# Fitting a minibinder to a DUF4296 protein

How do you cover a greasy surface that has charges scattered through it? That is the problem posed by this site on a DUF4296 domain-containing protein from Fulvivirga, whose helices mix leucines and tyrosines with acidic and basic side chains. Our binder has 63 residues and three helices. All structures and effects here are computed, and none is measured by experiment.

The target: MKIFKIFLLSWILVGCSKGNEVPEDIVAKDKLVPLMLDIYLAEVKLSNLKIVRDTAVSIFETYEGYLFEKHNIDREQYMKSMTYYYDHTEELELIYEALLDTLTVRETKLKAIEDAKMAKRDSLKKRK

The starting binder: EEEEEASFPFERLLEYLSSKGDDDSKYLVALLKLLKDVVVEYVDNNDDDDDEHAFFKVISKFL

Here is the predicted structure of the unmutated complex.
Amino acid sequence: MKIFKIFLLSWILVGCSKGNEVPEDIVAKDKLVPLMLDIYLAEVKLSNLKIVRDTAVSIFETYEGYLFEKHNIDREQYMKSMTYYYDHTEELELIYEALLDTLTVRETKLKAIEDAKMAKRDSLKKRK
Amino acid sequence: EEEEEASFPFERLLEYLSSKGDDDSKYLVALLKLLKDVVVEYVDNNDDDDDEHAFFKVISKFL
Repeated sequence: MKIFKIFLLSWILVGCSKGNEVPEDIVAKDKLVPLMLDIYLAEVKLSNLKIVRDTAVSIFETYEGYLFEKHNIDREQYMKSMTYYYDHTEELELIYEALLDTLTVRETKLKAIEDAKMAKRDSLKKRK
Repeated sequence: EEEEEASFPFERLLEYLSSKGDDDSKYLVALLKLLKDVVVEYVDNNDDDDDEHAFFKVISKFL
């Protein structure tokens, strides 16, 4: 009975190797992190605007569509990936740690750009 | 009145894990709380990037 069950399941299991517990259509953490950060930034921006619920949801869903295209991630694959990671706390912790690191890098880059703009503006003031 | 505000994925996750109160989730809850504070500060201090222009274009469709 076990041998028969193993033969039937091995046909299915050959398609789902246990050497990799992550299903094939799960987005890798490194690719998810930039998208997830942009989505959360949009959540905060919308919350600050105090837009009525139905309109805010419509804006959020439309903007998510833009972000999925920007990051080249399929919406259905994203939703499946998040469900997978929500059930795997250790992986989810790594994702949110990476979100924090990614935001820090972005902030540093934006500050460098702003410092360069100020230095150029200060240089122009000294000429005149 | 507060019931009318949108409930977005991040806040739903944070509330869910906080209400569960599992010891296994304590670090993740702390991490999410820290991330929330950092993101809120980032949004408050950074108002000129490429994504902001795209964001406002979408909003204008609904005004």

Each mutant is built on the best design so far, called the reference, and compared with it. Mutations are always in the binder and are spelled out; three-letter residue names belong to the target unless marked as the binder's.

1. The first mutant changes three loop residues: glutamate 4 to glutamine, phenylalanine 8 to tryptophan and aspartate 49 to histidine. The phenylalanine rests on Glu43, Leu46 and Phe60, while the acids only graze the target. Is predicted affinity enhanced? No, it is diminished. Tryptophan finds the same partners, but the binder's Phe10 loses its backbone hydrogen bond to Glu43, perhaps because the larger ring displaces the nearby chain.

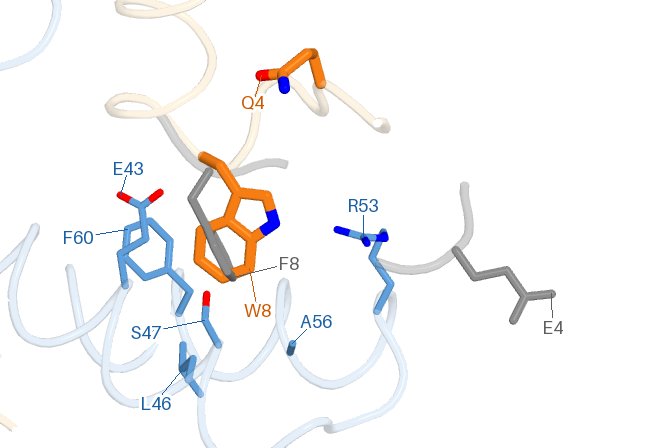
Phenylalanine 8 to tryptophan and glutamate 4 to glutamine near Glu43, Arg53 and Phe60, with old side chains gray, new ones orange and target residues blue. The close-ups each come from a single predicted structure, whose polar contacts are dashed; the discussion ignores those that don't recur across predictions.

2. Next come glutamate 5 to isoleucine, leucine 34 to isoleucine and phenylalanine 55 to tyrosine. The originals, in order, pair with Lys50, touch Leu100, and lie against Lys45, Leu46, Leu49 and Tyr63. Does the modelled binder lose affinity? Yes, a great deal. The salt bridge and the Leu100 contact go, and tyrosine keeps only Tyr63. Its hydroxyl may sit badly among leucines, though any of these changes could matter.

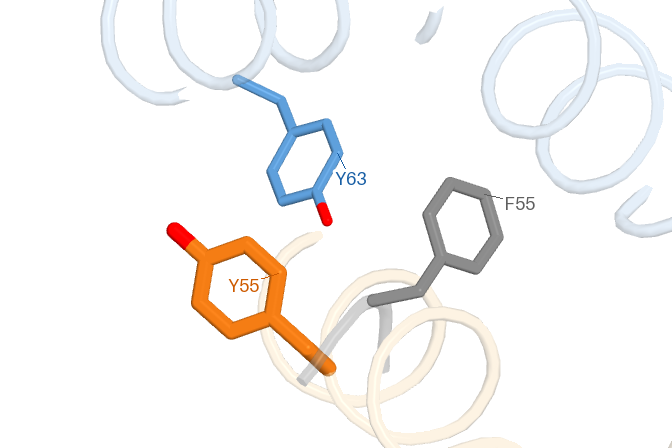
Phenylalanine 55 to tyrosine beside Tyr63, with the old binder laid onto the new pose.

3. Valine 38, in the second helix, touches Leu100 and Leu103; positions 46 and 49 brush Leu110 and Lys45. Would valine 38 to alanine, asparagine 46 to histidine and aspartate 49 to glycine tighten or loosen the predicted grip? Loosen it. Histidine settles on Leu110, but glycine has no lasting partner and alanine hardly reaches the two leucines, probably leaving a hydrophobic gap.

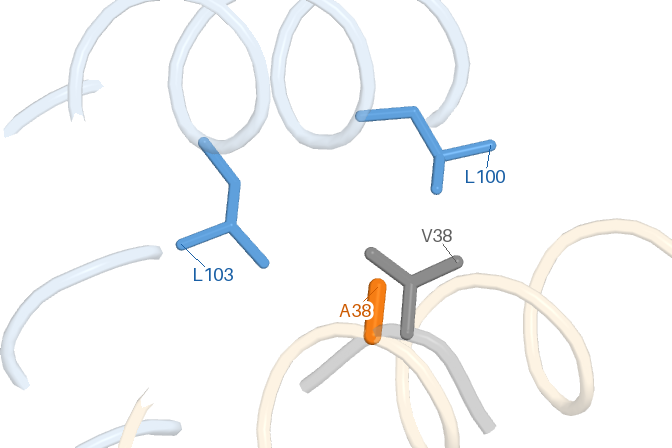
Valine 38 to alanine beside Leu100 and Leu103.

4. This mutant combines valine 38 to alanine with glutamate 5 to serine and aspartate 51 to glutamate. Glutamate 5 pairs with Lys50, and the third-helix aspartate pairs with Lys70 while lying close to Asp38. Is the result a worse binder in the model? Yes. Glutamate 51 adds a hydrogen bond to Tyr63 but still faces a like charge. Serine forfeits the salt bridge and alanine again falls short, both plausible costs.

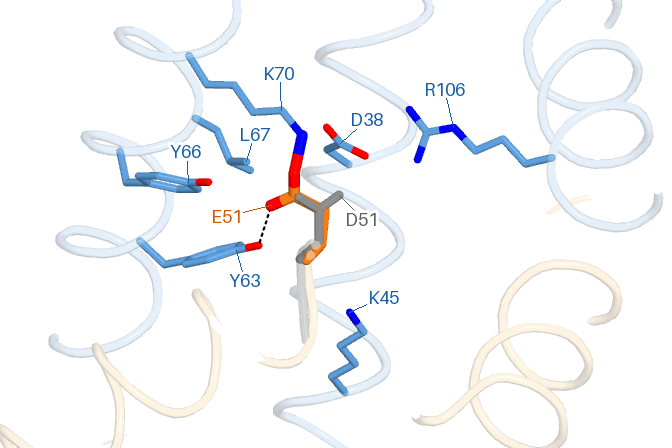
Aspartate 51 to glutamate among Asp38, Tyr63 and Lys70.

5. Now try glutamate 5 to tryptophan, proline 9 to histidine and valine 39 to phenylalanine. Besides the Lys50 pair, these residues cover Phe60 (the proline) and Tyr40, Val44 and Leu103 (the valine). Should we expect binding to stay intact or change? Change, for the worse. All three rings find partners, yet the binder's Phe10 loses both Tyr96 and its bond to Glu43. The added bulk may disturb existing packing.

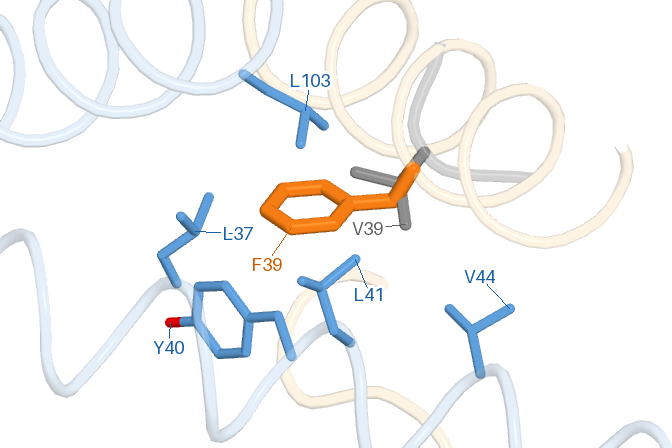
Valine 39 to phenylalanine among Leu37, Tyr40, Leu41, Val44 and Leu103.

6. Phenylalanine 10 lies against Tyr40 and Tyr96, phenylalanine 62 covers Ser58, Ile59 and Thr62, and glutamate 3 skims Arg53. Do glutamate 3 to phenylalanine, phenylalanine 10 to isoleucine and phenylalanine 62 to glutamate enhance predicted affinity? No, they diminish it. Isoleucine misses Tyr96, glutamate bonds to Ser58 but gives up Thr62, and the new ring finds no stable partner. Lost aromatic packing is a likely cause.

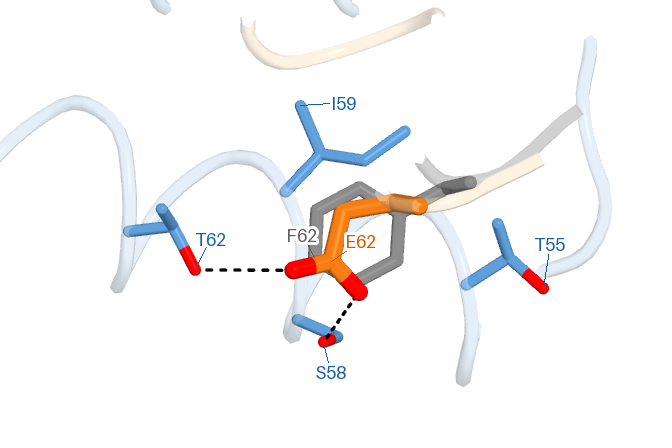
Phenylalanine 62 to glutamate near Ser58, Ile59 and Thr62.

7. Here we have glutamate 1 to asparagine, leucine 35 to isoleucine and asparagine 45 to lysine. Only the leucine holds a steady contact, nestling among Tyr40, Tyr96, Leu99 and Leu100. Is affinity predicted to drop? No, it rises, and this mutant becomes the reference. Isoleucine keeps all four partners and lysine just reaches Glu107. A subtler fit or charge attraction may help, but the contacts offer no clear explanation.

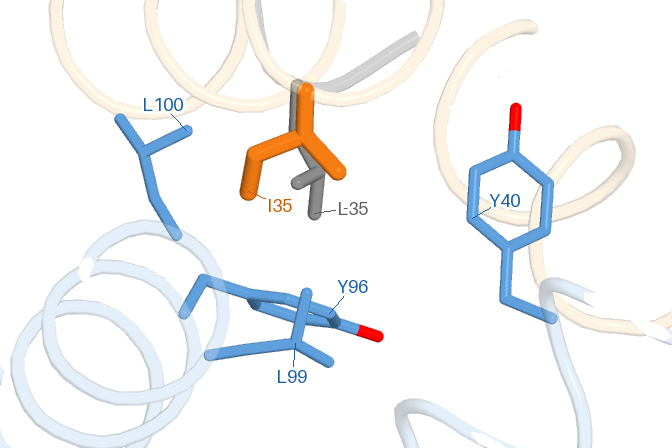
Leucine 35 to isoleucine among Tyr40, Tyr96, Leu99 and Leu100.

8. Phenylalanine 8 sits on Glu43, Leu46, Ala56 and Phe60, phenylalanine 10 on Tyr40 and Tyr96, and leucine 31 on Tyr96 and Glu97. What do phenylalanine 8 to leucine, phenylalanine 10 to leucine and leucine 31 to valine do to the modelled grip? They loosen it sharply. Position 8 trades Leu46 and Ala56 for Val57, position 10 loses Tyr96 and position 31 loses Glu97. The smaller side chains apparently leave too much uncovered.

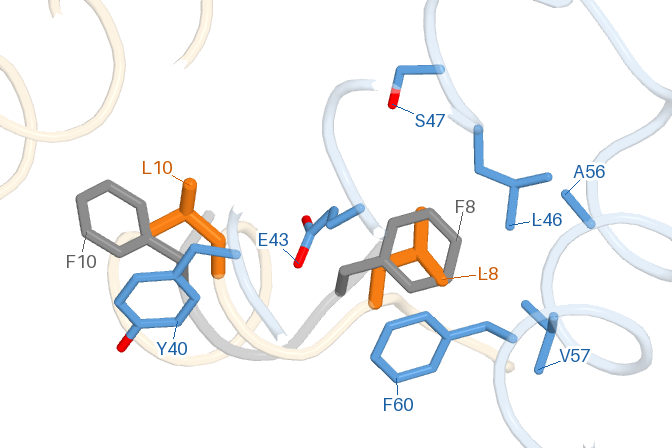
Phenylalanines 8 and 10 to leucine near Tyr40, Glu43, Leu46 and Phe60.

9. Take glutamate 4 to leucine, leucine 28 to glutamine and isoleucine 59 to valine. The old residues respectively graze Arg53, touch Leu92 and Glu93, and meet the target's Ile59. Is this a worse binder by prediction? Yes, much worse. Leucine 4 finds no hold, while valine adds Leu49. Glutamine bonds to Glu93 but leaves Leu92, and the binder's neighboring Tyr27 lets go of Glu97, suggesting that this patch prefers a nonpolar residue at 28.

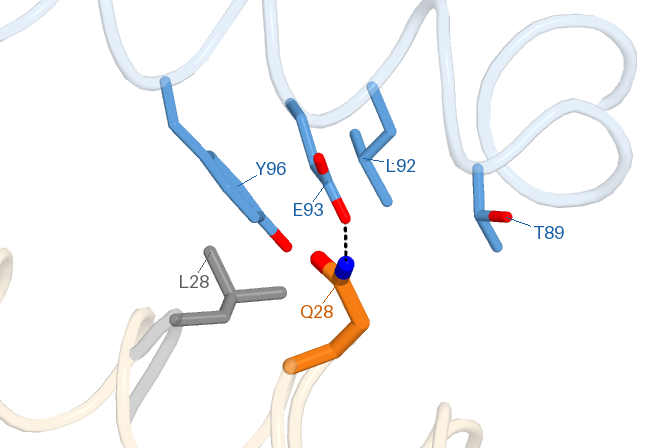
Leucine 28 to glutamine near Leu92, Glu93 and Tyr96.

10. Lysine 20 has no lasting contact, whereas aspartate 51 bonds to Tyr63, Tyr66 and Lys70 while sitting near Asp38. Should we expect lysine 20 to arginine and aspartate 51 to asparagine to leave binding intact or change it? Change it, for the better, and both carry forward. Arginine stays off the interface. Asparagine hydrogen-bonds to Asp38, Tyr66 and Lys70, so replacing repulsion with a bond probably outweighs the lost salt bridge.

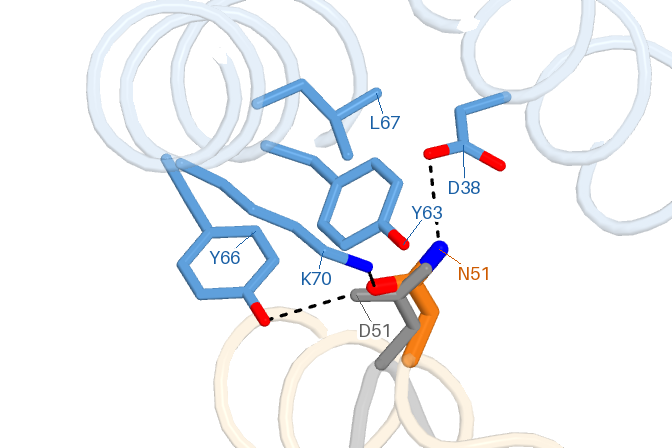
Aspartate 51 to asparagine among Asp38, Tyr66 and Lys70.

11. Leucines 31 and 32 both lean on Tyr96, and the first also touches Glu97. Do leucine 31 to isoleucine and leucine 32 to phenylalanine enhance computed affinity? No, it is greatly diminished. Phenylalanine adds Leu92, but isoleucine loses Glu97, the binder's Tyr27 loses its bond there, and its Phe10 leaves Tyr96. The space around Tyr96 seems sensitive to shape.

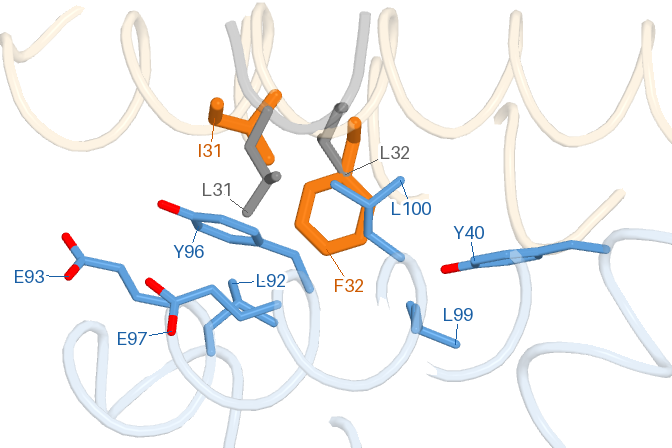
Leucine 31 to isoleucine and leucine 32 to phenylalanine around Tyr96 and Glu97.

12. This mutant pairs phenylalanine 10 to leucine with isoleucine 35 to phenylalanine. Both original residues touch Tyr40 and Tyr96, and the isoleucine also reaches Leu99 and Leu100. Does it lose predicted affinity? Yes, heavily. The new ring adds Leu37, but leucine again misses Tyr96 and the binder's Val39 comes off Tyr40. A ring at 35 may crowd its neighbors without replacing the one at 10.

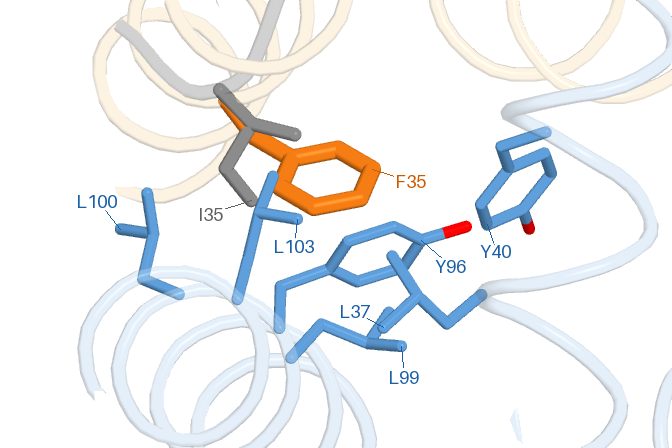
Isoleucine 35 to phenylalanine among Leu37, Tyr40, Tyr96 and Leu100.

13. Next are isoleucine 35 to valine, lysine 36 to methionine and asparagine 51 to proline. The isoleucine fills its four-residue pocket, the lysine brushes Tyr40, and the asparagine bonds to Asp38, Tyr66 and Lys70. Would the modelled grip tighten or loosen? It loosens, and the binder shifts. Methionine gains Tyr40 and Val44, but valine loses Tyr40 and Leu99, and proline makes none of asparagine's bonds. Those losses likely dominate.

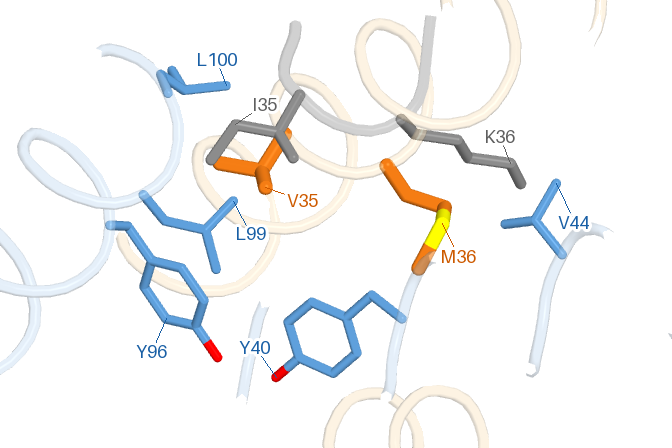
Isoleucine 35 to valine and lysine 36 to methionine near Tyr40, Val44 and Tyr96.

14. Phenylalanine 10 and leucine 32 share Tyr96, while phenylalanine 62 covers Ser58, Ile59 and Thr62. Is the predicted binder worse after phenylalanine 10 to tyrosine, leucine 32 to glutamine and phenylalanine 62 to leucine? Yes, by a wide margin. Tyrosine leaves Tyr96 and bonds to the Met36 backbone, glutamine bonds to Tyr40 and Tyr96, and leucine keeps only Ile59. The new bonds may not repay the cost of taking polar groups out of water.

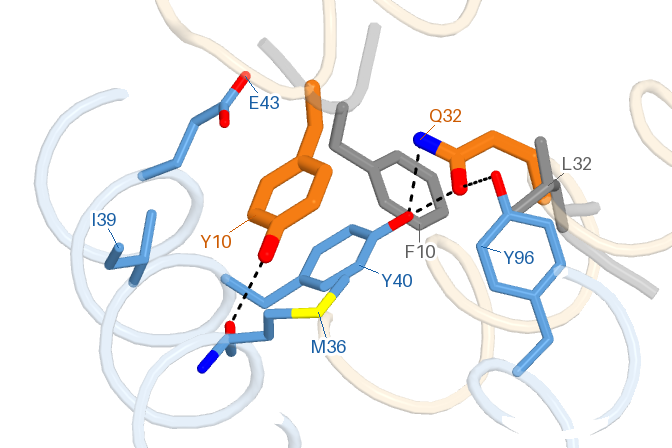
Phenylalanine 10 to tyrosine and leucine 32 to glutamine near Met36, Tyr40 and Tyr96.

15. Consider glutamate 5 to serine, phenylalanine 8 to leucine and asparagine 51 to phenylalanine. The glutamate now only skims Arg53, the ring has four partners including Leu46 and Ala56, and the asparagine has its three bonds. Should we expect binding to hold or change? Change, much for the worse, with the binder repositioned. Leucine keeps only Glu43 and Phe60. Phenylalanine 51 lies on Ala42, Lys45 and Tyr63, probably a poor trade for the hydrogen bonds.

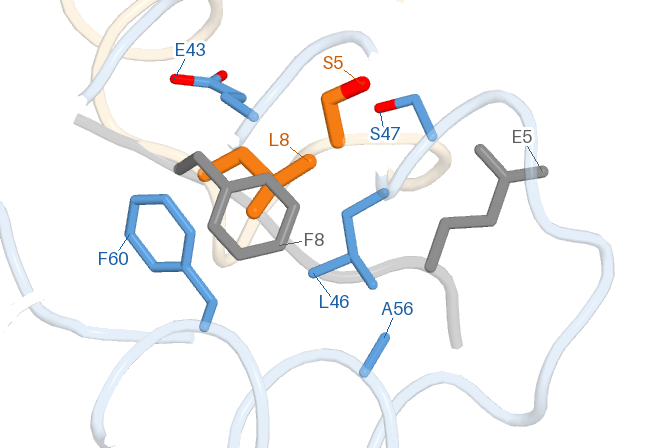
Phenylalanine 8 to leucine and glutamate 5 to serine near Glu43, Leu46 and Phe60.

16. Aspartate 24 brushes Thr89 and Glu93, asparagine 51 bonds to Asp38, Tyr66 and Lys70, and histidine 53 has no steady partner. Do aspartate 24 to lysine, asparagine 51 to aspartate and histidine 53 to tyrosine enhance predicted affinity? No, it falls steeply. Lysine pairs with Glu93 and aspartate with Lys70, but the binder's Leu28 slips off Leu92 and the repulsion with Asp38 returns. Either could contribute.

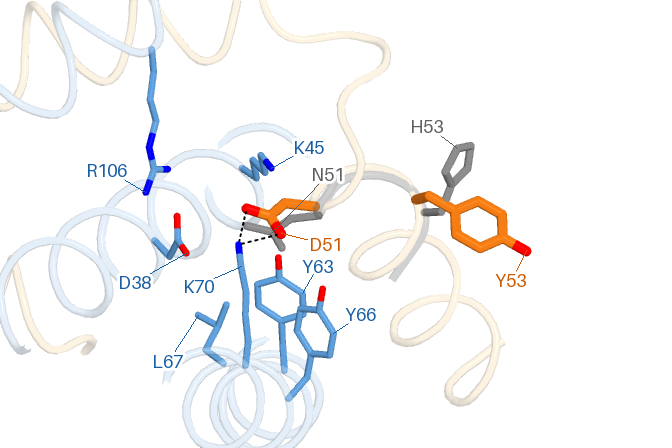
Asparagine 51 to aspartate and histidine 53 to tyrosine, with Asp38, Tyr66 and Lys70.

17. Now come glutamate 3 to aspartate, glutamate 4 to isoleucine and phenylalanine 55 to leucine. The acids do no more than graze Arg53, while the ring touches Ala42, Lys45, Leu46, Leu49 and Tyr63. Is affinity lost in the model? No, it is gained, and all three mutations stay. Leucine keeps only Lys45 and Tyr63, but the binder's Ile59 picks up Leu46. Isoleucine 4 lies across Ser47, Ile51, Arg53 and Ala56, a new foothold that may explain the gain.

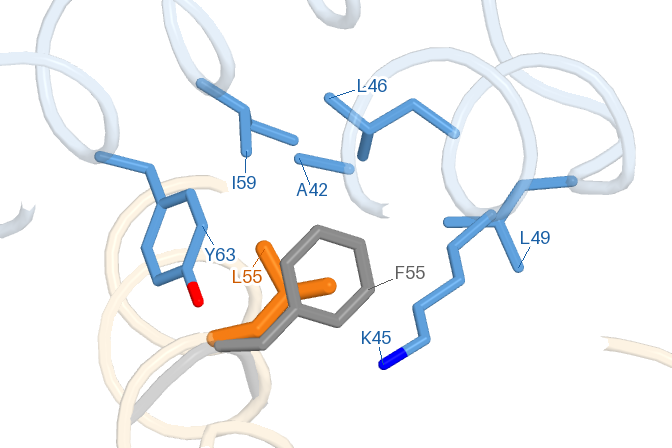
Phenylalanine 55 to leucine near Lys45, Leu46 and Tyr63.

Mutant 17, which inherits the mutations of mutants 7 and 10, is the best design overall and is predicted to bind far better than the starting one.

Its sequence: NEDIEASFPFERLLEYLSSRGDDDSKYLVALLKLIKDVVVEYVDKNDDDDNEHALFKVISKFL

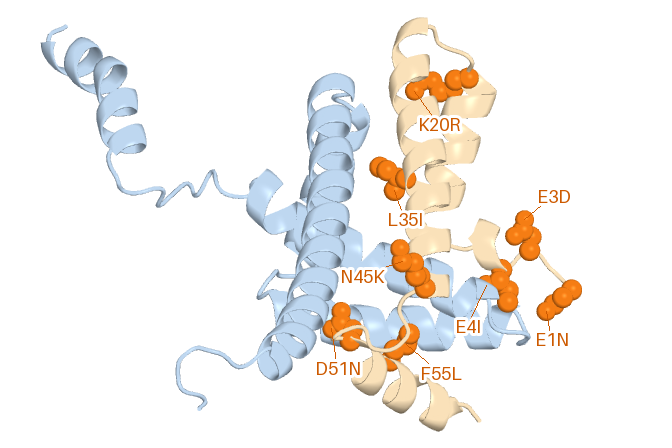
The final complex, with the target pale blue, the binder pale orange and side chains that differ from the start as orange spheres.

So what does this target want? Because mutations came in groups, single positions remain inferences, but the predictions favor a closely fitted hydrophobic core. That means phenylalanine at binder position 8 against Leu46 and Phe60, and at 10 against Tyr40 and Tyr96. The second helix does best with leucines at 28, 31 and 32, isoleucine at 35 and valines at 38 and 39, along the stretch from Leu92 to Leu103. Isoleucine at 4, leucine at 55 and phenylalanine at 62 extend the nonpolar cover.

Polar groups are favored where they meet matching partners: tyrosine at 27 for Glu97, lysine at 45 for Glu107, and neutral asparagine at 51 between Asp38 and Lys70. The predictions argue against an acid beside Asp38, glutamine in the leucine patch, bigger rings in the core, and trimming positions 8, 10, 35 or 38, even when the mutant gains contacts elsewhere.